# Side chains at a minibinder interface with an ABM domain-containing protein

The target was an ABM domain-containing protein from Geodermatophilaceae.

Target sequence: MERTVTAPAVGAVGVRALRHDGPVFAVTRLRVSQASAAGLPADLDRLLAALAARPGFLGGESGRCADDPGLWALVTRWDGVGSYRRALSAAEVKVAGAPVWLHAVDEPGAFLPLRDSPGDGGA

Starting binder sequence: DINLSGFSKEELILLLMIVYIGYLRFDEEEEEDDDDDDDDETYLKIQRFYMRLMKQIVEQLEKQ

Computed backbone of the complex, before any changes:
Amino acid sequence: MERTVTAPAVGAVGVRALRHDGPVFAVTRLRVSQASAAGLPADLDRLLAALAARPGFLGGESGRCADDPGLWALVTRWDGVGSYRRALSAAEVKVAGAPVWLHAVDEPGAFLPLRDSPGDGGA
Amino acid sequence: DINLSGFSKEELILLLMIVYIGYLRFDEEEEEDDDDDDDDETYLKIQRFYMRLMKQIVEQLEKQ
């Protein structure tokens, strides 16, 4: 029994309209209250560890805005949008992520790099 | 936006649990021959929908 999963060229071209199948980065901005700020770094550490165990993870970092103490961000990099989507669907990531994502600004967050970024600063 | 002001605190907690379980179980039900590799964008939108809904429930709970 065979599965003709995809017609290689035709399906890919007609469906995505995107030519960028390479790395992506995800930016999640977080609105953080004073009540949440004490526990959120540990939650972010656990989420980053769960994400780092997923195939295609290239690196990540969390931080706080220099000008707005209630605005934090999580930035992660992936070898493709599919890797990012599959990581988000993993049970361990969903569990670790829920206490973080509850603070997320409701906005799209997956980005295609405009250029290569050699020497991304050491992660 | 969902109007949550009519729910009691206990109802909001139950609703949050229901939505969270739905989020954890959210997977694309397999249809026949659904090796669909063009669902990434739709998946990301559904994920954001779940996160927005849970956030609204939590925010309402914090008001009560």

Every complex described here was modelled, and every binding outcome is a prediction rather than a measurement.

## Around target Leu88, Lys94 and Trp101

With binder substitutions Tyr23 to Gln, Phe26 to Tyr and Asp38 to Phe installed, the first variant was predicted to be an inferior binder. Tyr23, in helix 1, and Phe26, in the following loop, had engaged target Lys94, while Asp38 had no stable partner. The variant could not be placed reliably, so the cause remained unclear, and the starting design stayed the running best.

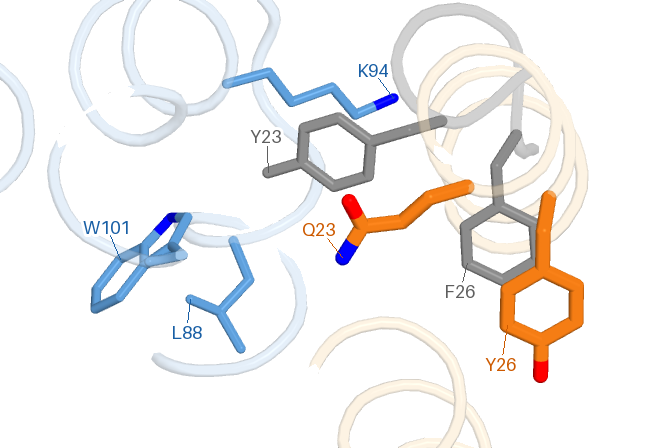
Binder Tyr23 to Gln and Phe26 to Tyr, old side chains gray and new orange, with target Leu88, Lys94 and Trp101 in blue. Dashes in these pictures mark polar contacts in a single prediction; the description keeps to bonds found in a majority of the models.

Gln47 to Phe, in binder helix 2, was likely beneficial for binding. The glutamine had only grazed target Leu88 and Trp101, whereas the ring packed against both, presumably a better match for two hydrophobic side chains. This variant became the running best.

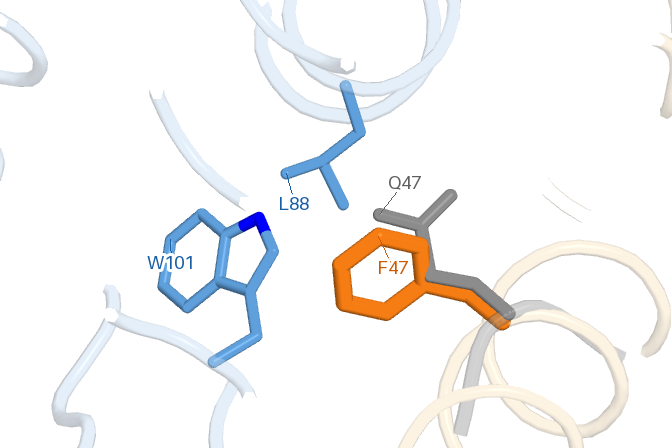
Binder Gln47 to Phe beside target Leu88 and Trp101.

As a result of binder Tyr23 to Phe, computed affinity increased greatly. The tyrosine had hydrogen-bonded to target Trp101 and the Lys94 backbone. Phenylalanine packed against both residues and bonded to Lys94 through its own backbone, suggesting that this spot preferred a plain ring to a hydroxyl. Nearby, binder Asp27 gained a salt bridge to target Lys94, while binder Tyr20, Leu24 and Phe26 lost contacts. Phe23 was carried forward with Phe47.

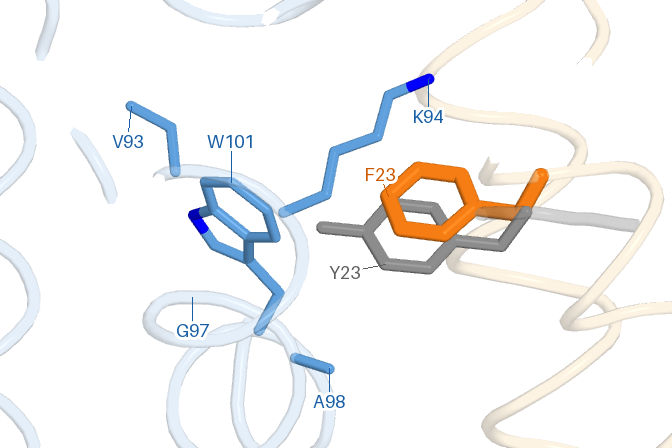
Binder Tyr23 to Phe among target Lys94, Ala98 and Trp101.

For Tyr43 to Phe, in binder helix 2, predicted binding was about steady. The ring still lay against target Arg85 and Leu88, and the lost hydrogen bond to the target Ser89 backbone seemed dispensable. The running best kept Tyr43.

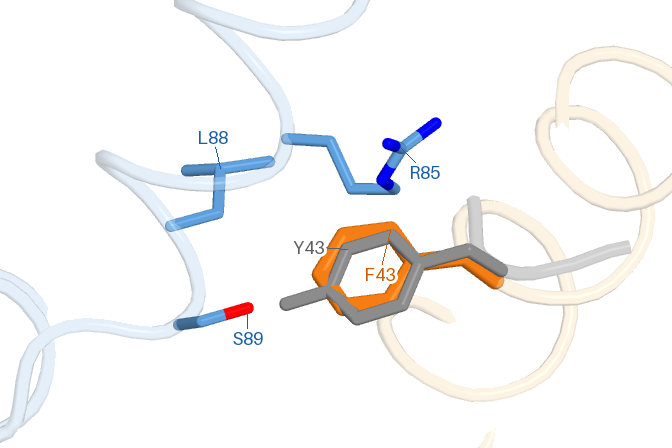
Binder Tyr43 to Phe with target Arg85, Leu88 and Ser89.

Back in binder helix 1, Phe23 to Leu lowered predicted binding sharply. The packing against target Lys94 and Trp101 gave way to an uncertain placement. Hydrophobicity alone was apparently insufficient without the broad, flat ring.

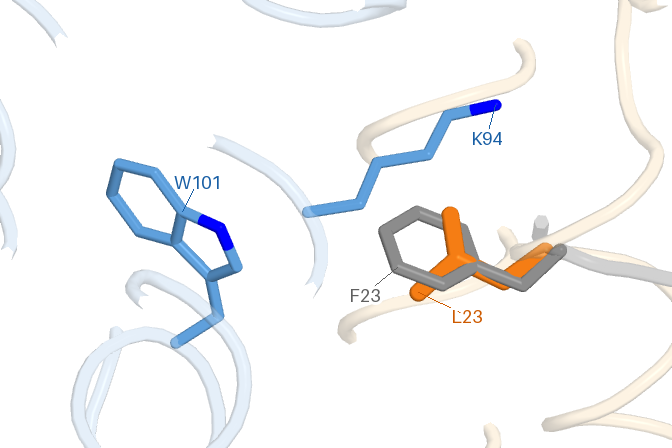
Binder Phe23 to Leu near target Lys94 and Trp101.

What binder Phe23 to Asp produced was far weaker modelled binding. Again no dependable complex emerged, and a short carboxylate was probably a poor replacement for a ring against target Trp101. Phe23 stayed.

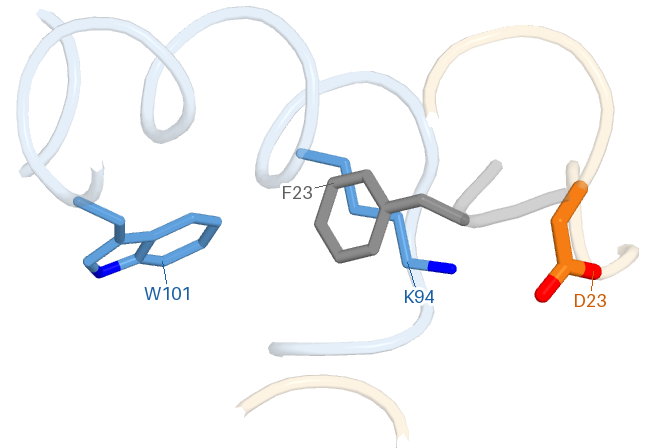
Binder Phe23 to Asp, overlaid on the earlier pose, with target Lys94 and Trp101.

## The binder's loops and the flanks of the interface

With Asp37 to Glu installed in helix 2, the binder was expected to be roughly equivalent. The aspartate had no settled contact, whereas the longer glutamate reached target Arg19 and the His20 backbone. These loop contacts brought no evident gain, and the substitution was dropped.

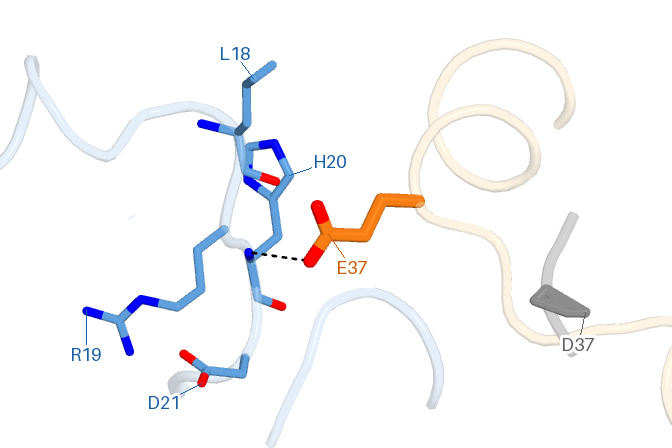
Binder Asp37 to Glu, the old binder overlaid on the new pose, near target Arg19 and His20.

Asp27 to Gly, in the binder loop, was likely neutral relative to the running best. It removed the salt bridge to target Lys94 and most contact with Ser89, but the backbones of binder Leu24 and Phe26 regained hydrogen bonds to that lysine, perhaps compensating. Asp27 was retained.

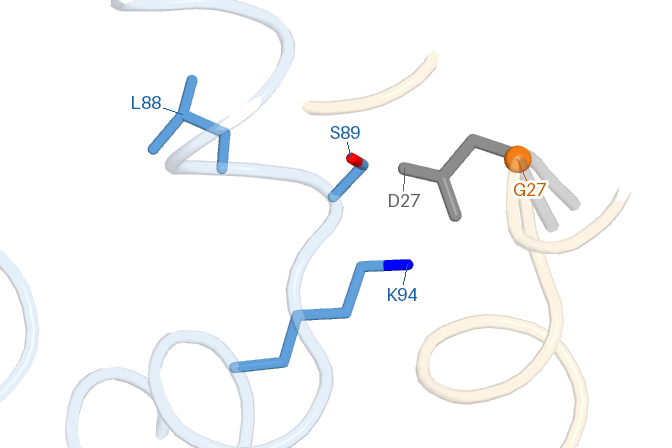
Binder Asp27 to Gly with target Leu88, Ser89 and Lys94.

After binder Ser8 to Thr, computed affinity held. Neither side chain engaged the target consistently from this loop position, and the running best was unchanged.

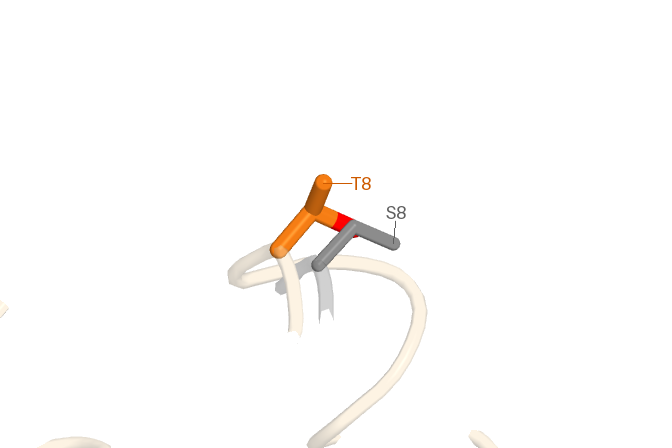
Binder Ser8 to Thr, with no target residue near enough to draw.

For binder Phe23 to Glu, Phe26 to Tyr and Arg48 to Tyr together, predicted binding was much lower. Phe26 had only brushed target Lys94, while Arg48 had rested on target Glu107 and Pro108. The variant had no trustworthy placement and was discarded. Losing Phe23 could have sufficed, judging from the single substitutions there, but the effects were not separated.

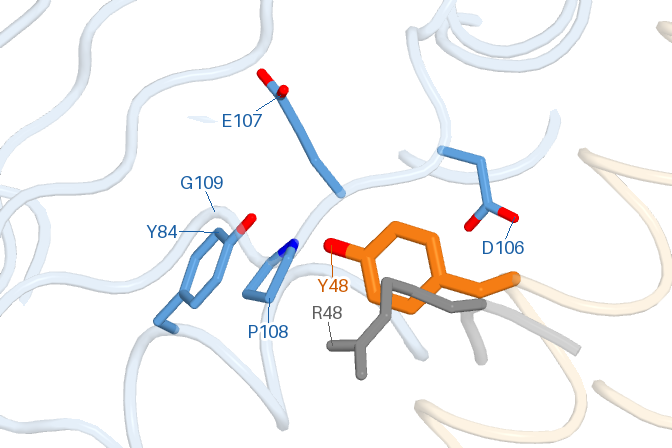
Binder Arg48 to Tyr near target Tyr84, Glu107 and Pro108.

Early in binder helix 2, Asp40 to Glu kept modelled binding steady. Both acids touched target Val81 and paired with Arg85. The extra methylene added packing against that arginine without evident benefit, so Asp40 stayed.

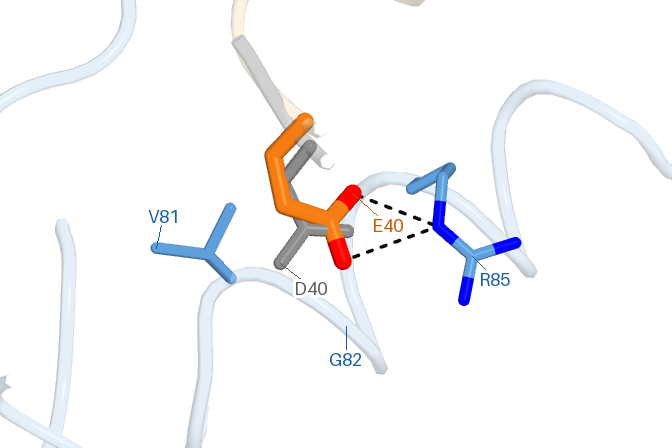
Binder Asp40 to Glu beside target Val81 and Arg85.

What Glu30 to Thr produced, in the binder loop, was essentially unaltered predicted binding. A salt bridge to target Arg85 dwindled to a glancing contact, suggesting that this ion pair contributed little. The running best kept Glu30.

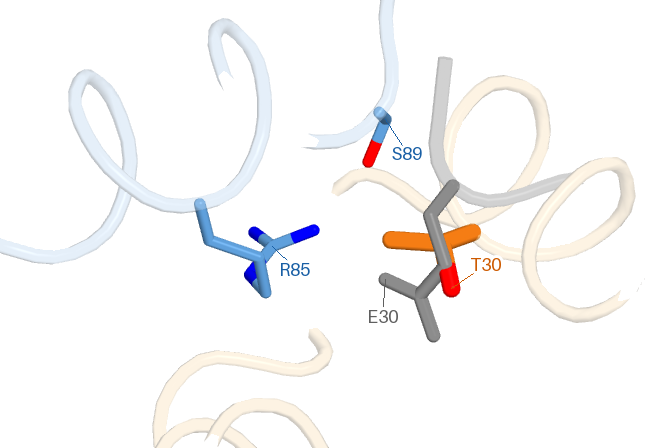
Binder Glu30 to Thr with target Arg85 and Ser89.

With Phe26 to Asn, Glu30 to Asn and Arg52 to Lys installed, the binder was predicted to be markedly inferior. Asn26 still grazed target Lys94, and Lys52 preserved the salt bridge to target Asp106. Binder position 30 lost its bridge to target Arg85, and binder Tyr43 its hydrogen bond to target Ser89, but each loss had been tolerated before. The contacts did not explain so large a drop, and the variant was set aside.

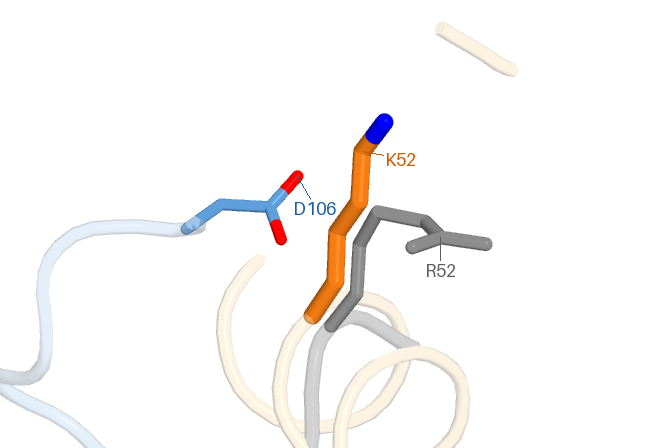
Binder Arg52 to Lys beside target Asp106.

Binder Glu30 to Arg was likely detrimental relative to the running best. The arginine found no lasting partner, and binder Asp27 switched its salt bridge from target Lys94 to Arg85. Since threonine had been tolerated, repulsion from that target arginine seemed a better explanation than the missing acid. Glu30 remained.

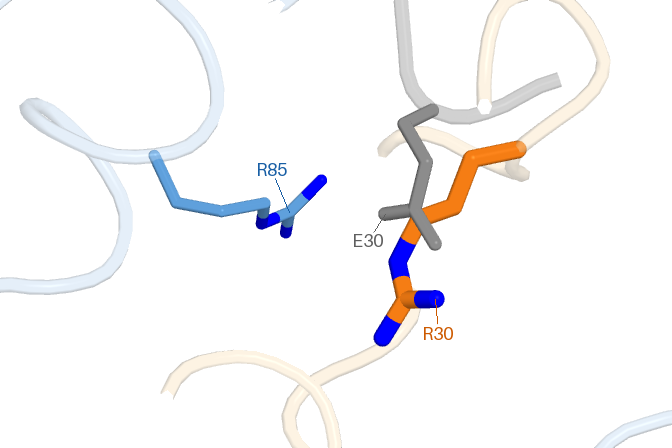
Binder Glu30 to Arg, the old binder overlaid on the new pose, near target Arg85.

## Along the face of binder helix 2

As a result of binder Phe47 to Tyr, computed affinity decreased steeply. The ring still met target Leu88, but both it and binder Phe23 lost their packing against target Trp101. One hydroxyl, costly to bury without a partner, apparently disturbed the whole aromatic cluster. Phe47 was kept.

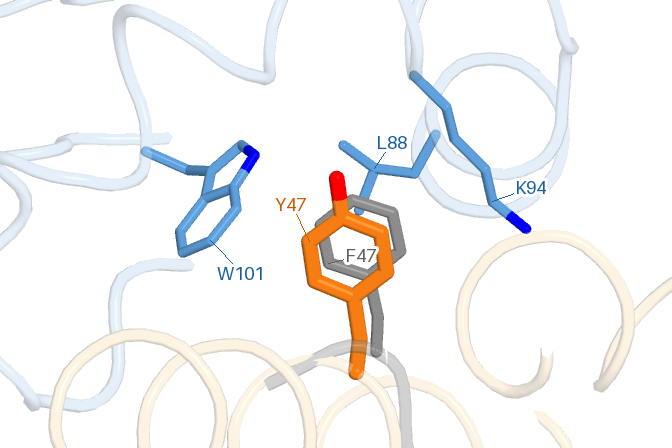
Binder Phe47 to Tyr among target Leu88, Lys94 and Trp101.

For binder Tyr43 to Asp, predicted binding was lower. Aspartate gained a salt bridge to target Arg85 but gave up the packing against Leu88, and was not adopted. Taken with the neutral phenylalanine variant, this suggested that the ring mattered more here than a polar bond.

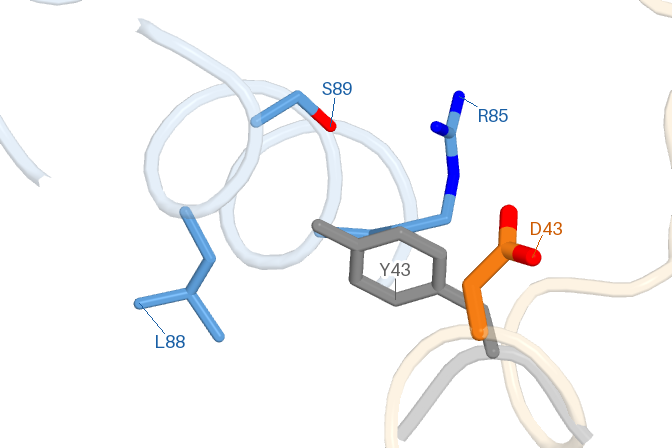
Binder Tyr43 to Asp with target Arg85, Leu88 and Ser89.

Together, binder Glu31 to Gln, Leu44 to Ser and Arg48 to Ile lowered expected binding severely. Glu31 had merely skimmed target Ser89 through Ala91, whereas Leu44 had packed against target Tyr84, and Arg48 against target Glu107 and Pro108. The helix substitutions were thus the likelier culprits, though neither was isolated and the new arrangement was uncertain. The running best stood.

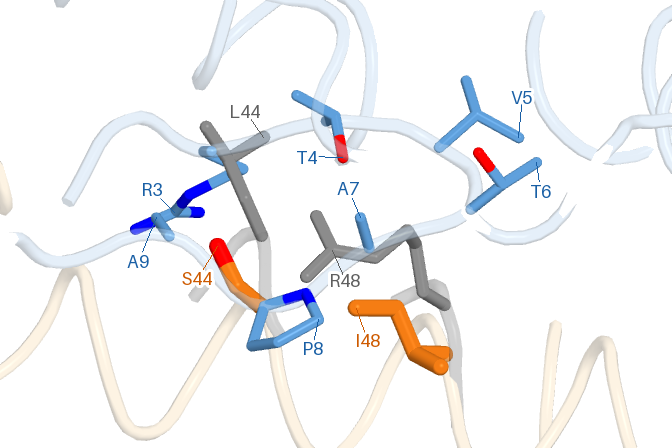
Binder Arg48 to Ile and Leu44 to Ser with target residues Arg3 through Ala9.

What binder Asp40 to Tyr, Leu44 to Thr and Lys55 to Asn produced was weaker predicted binding. The binder shifted, and Tyr40 traded a salt bridge for packing across target Val81, Tyr84, Arg85 and Ala110. Thr44, however, lost hold of target Tyr84. Lys55 had packed against target Leu102 and bonded to the Ala104 backbone, whereas Asn55 only bonded to that leucine's backbone. The shorter side chains may have cost more than the ring supplied, and none of the substitutions was kept.

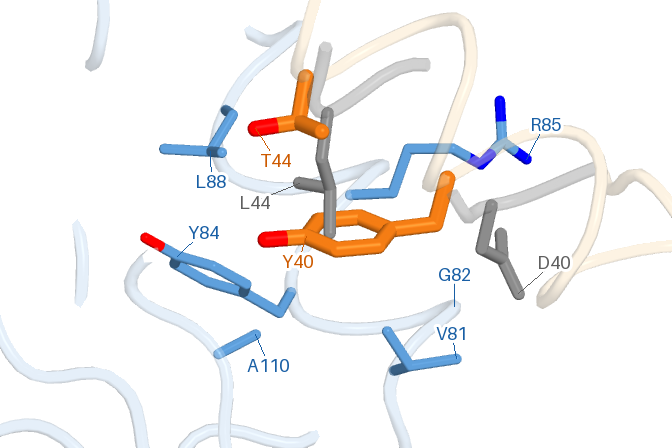
Binder Asp40 to Tyr and Leu44 to Thr near target Val81, Tyr84, Arg85 and Ala110.

With Arg25 to Lys, Asp40 to Leu and Tyr43 to Phe installed, the binder was predicted to be superior. Lys25, in helix 1, brushed target Lys94, where the arginine had made no stable contact. Leu40 kept the packing against target Val81 without the bridge to Arg85, and Phe43 still lay against target Arg85 and Leu88. Binder Asp27 moved its salt bridge to target Arg85, and the binder backbone at Leu24 and Phe26 bonded to target Lys94, although binder Leu44 and Arg52 lost packing. Leucine plausibly suited the nonpolar valine, but only Phe43 had been tried alone, with a neutral result, so no single substitution could be credited. All three were carried forward.

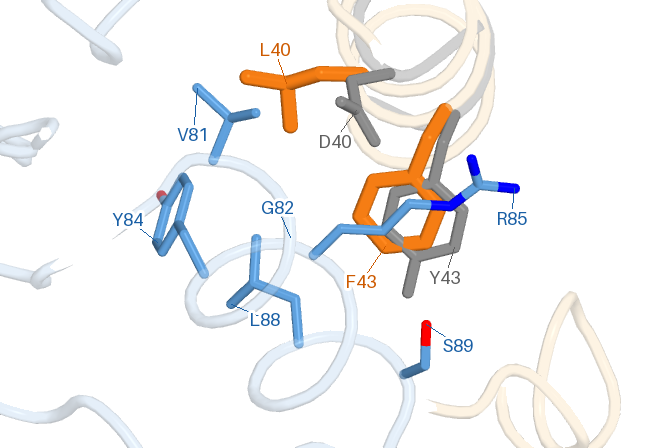
Binder Tyr43 to Phe and Asp40 to Leu with target Val81, Arg85 and Leu88.

## The interface as a whole

That variant was the best overall and was predicted to bind far better than the start, with a confidently modelled interface. It carried Tyr23 to Phe, Arg25 to Lys, Asp40 to Leu, Tyr43 to Phe and Gln47 to Phe.

Final binder sequence: DINLSGFSKEELILLLMIVYIGFLKFDEEEEEDDDDDDDLETFLKIFRFYMRLMKQIVEQLEKQ

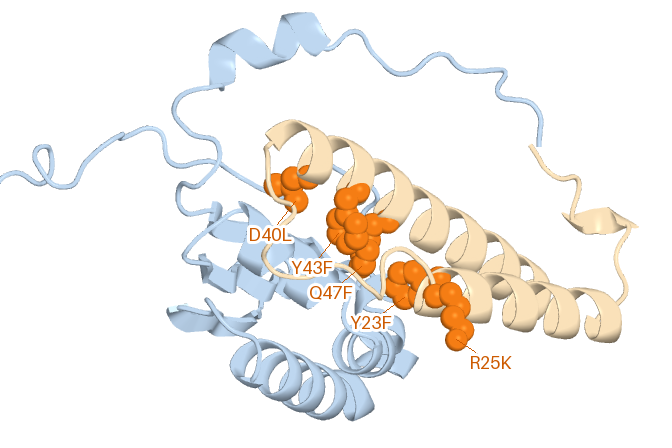
The final complex, target pale blue and binder pale orange, with side chains that differ from the start as orange spheres.

Above all, the predictions favored phenylalanine at binder positions 23 and 47, packed around target Leu88, Lys94 and Trp101. Binder position 43 did best with a ring, with or without a hydroxyl, while position 40 accepted either acid or, in combination, leucine against target Val81. Keeping binder Phe26, Leu44, Arg48, Arg52 and Lys55 also looked prudent, though these were only ever changed in groups.

The predictions disfavored a hydroxyl at binder position 23 or 47, a nonaromatic residue at 23, aspartate at 43, and a positive charge at 30 near target Arg85. Individual salt bridges from the binder loop appeared expendable, and the clearest predicted gains came from fitting nonpolar rings against the target's tryptophan.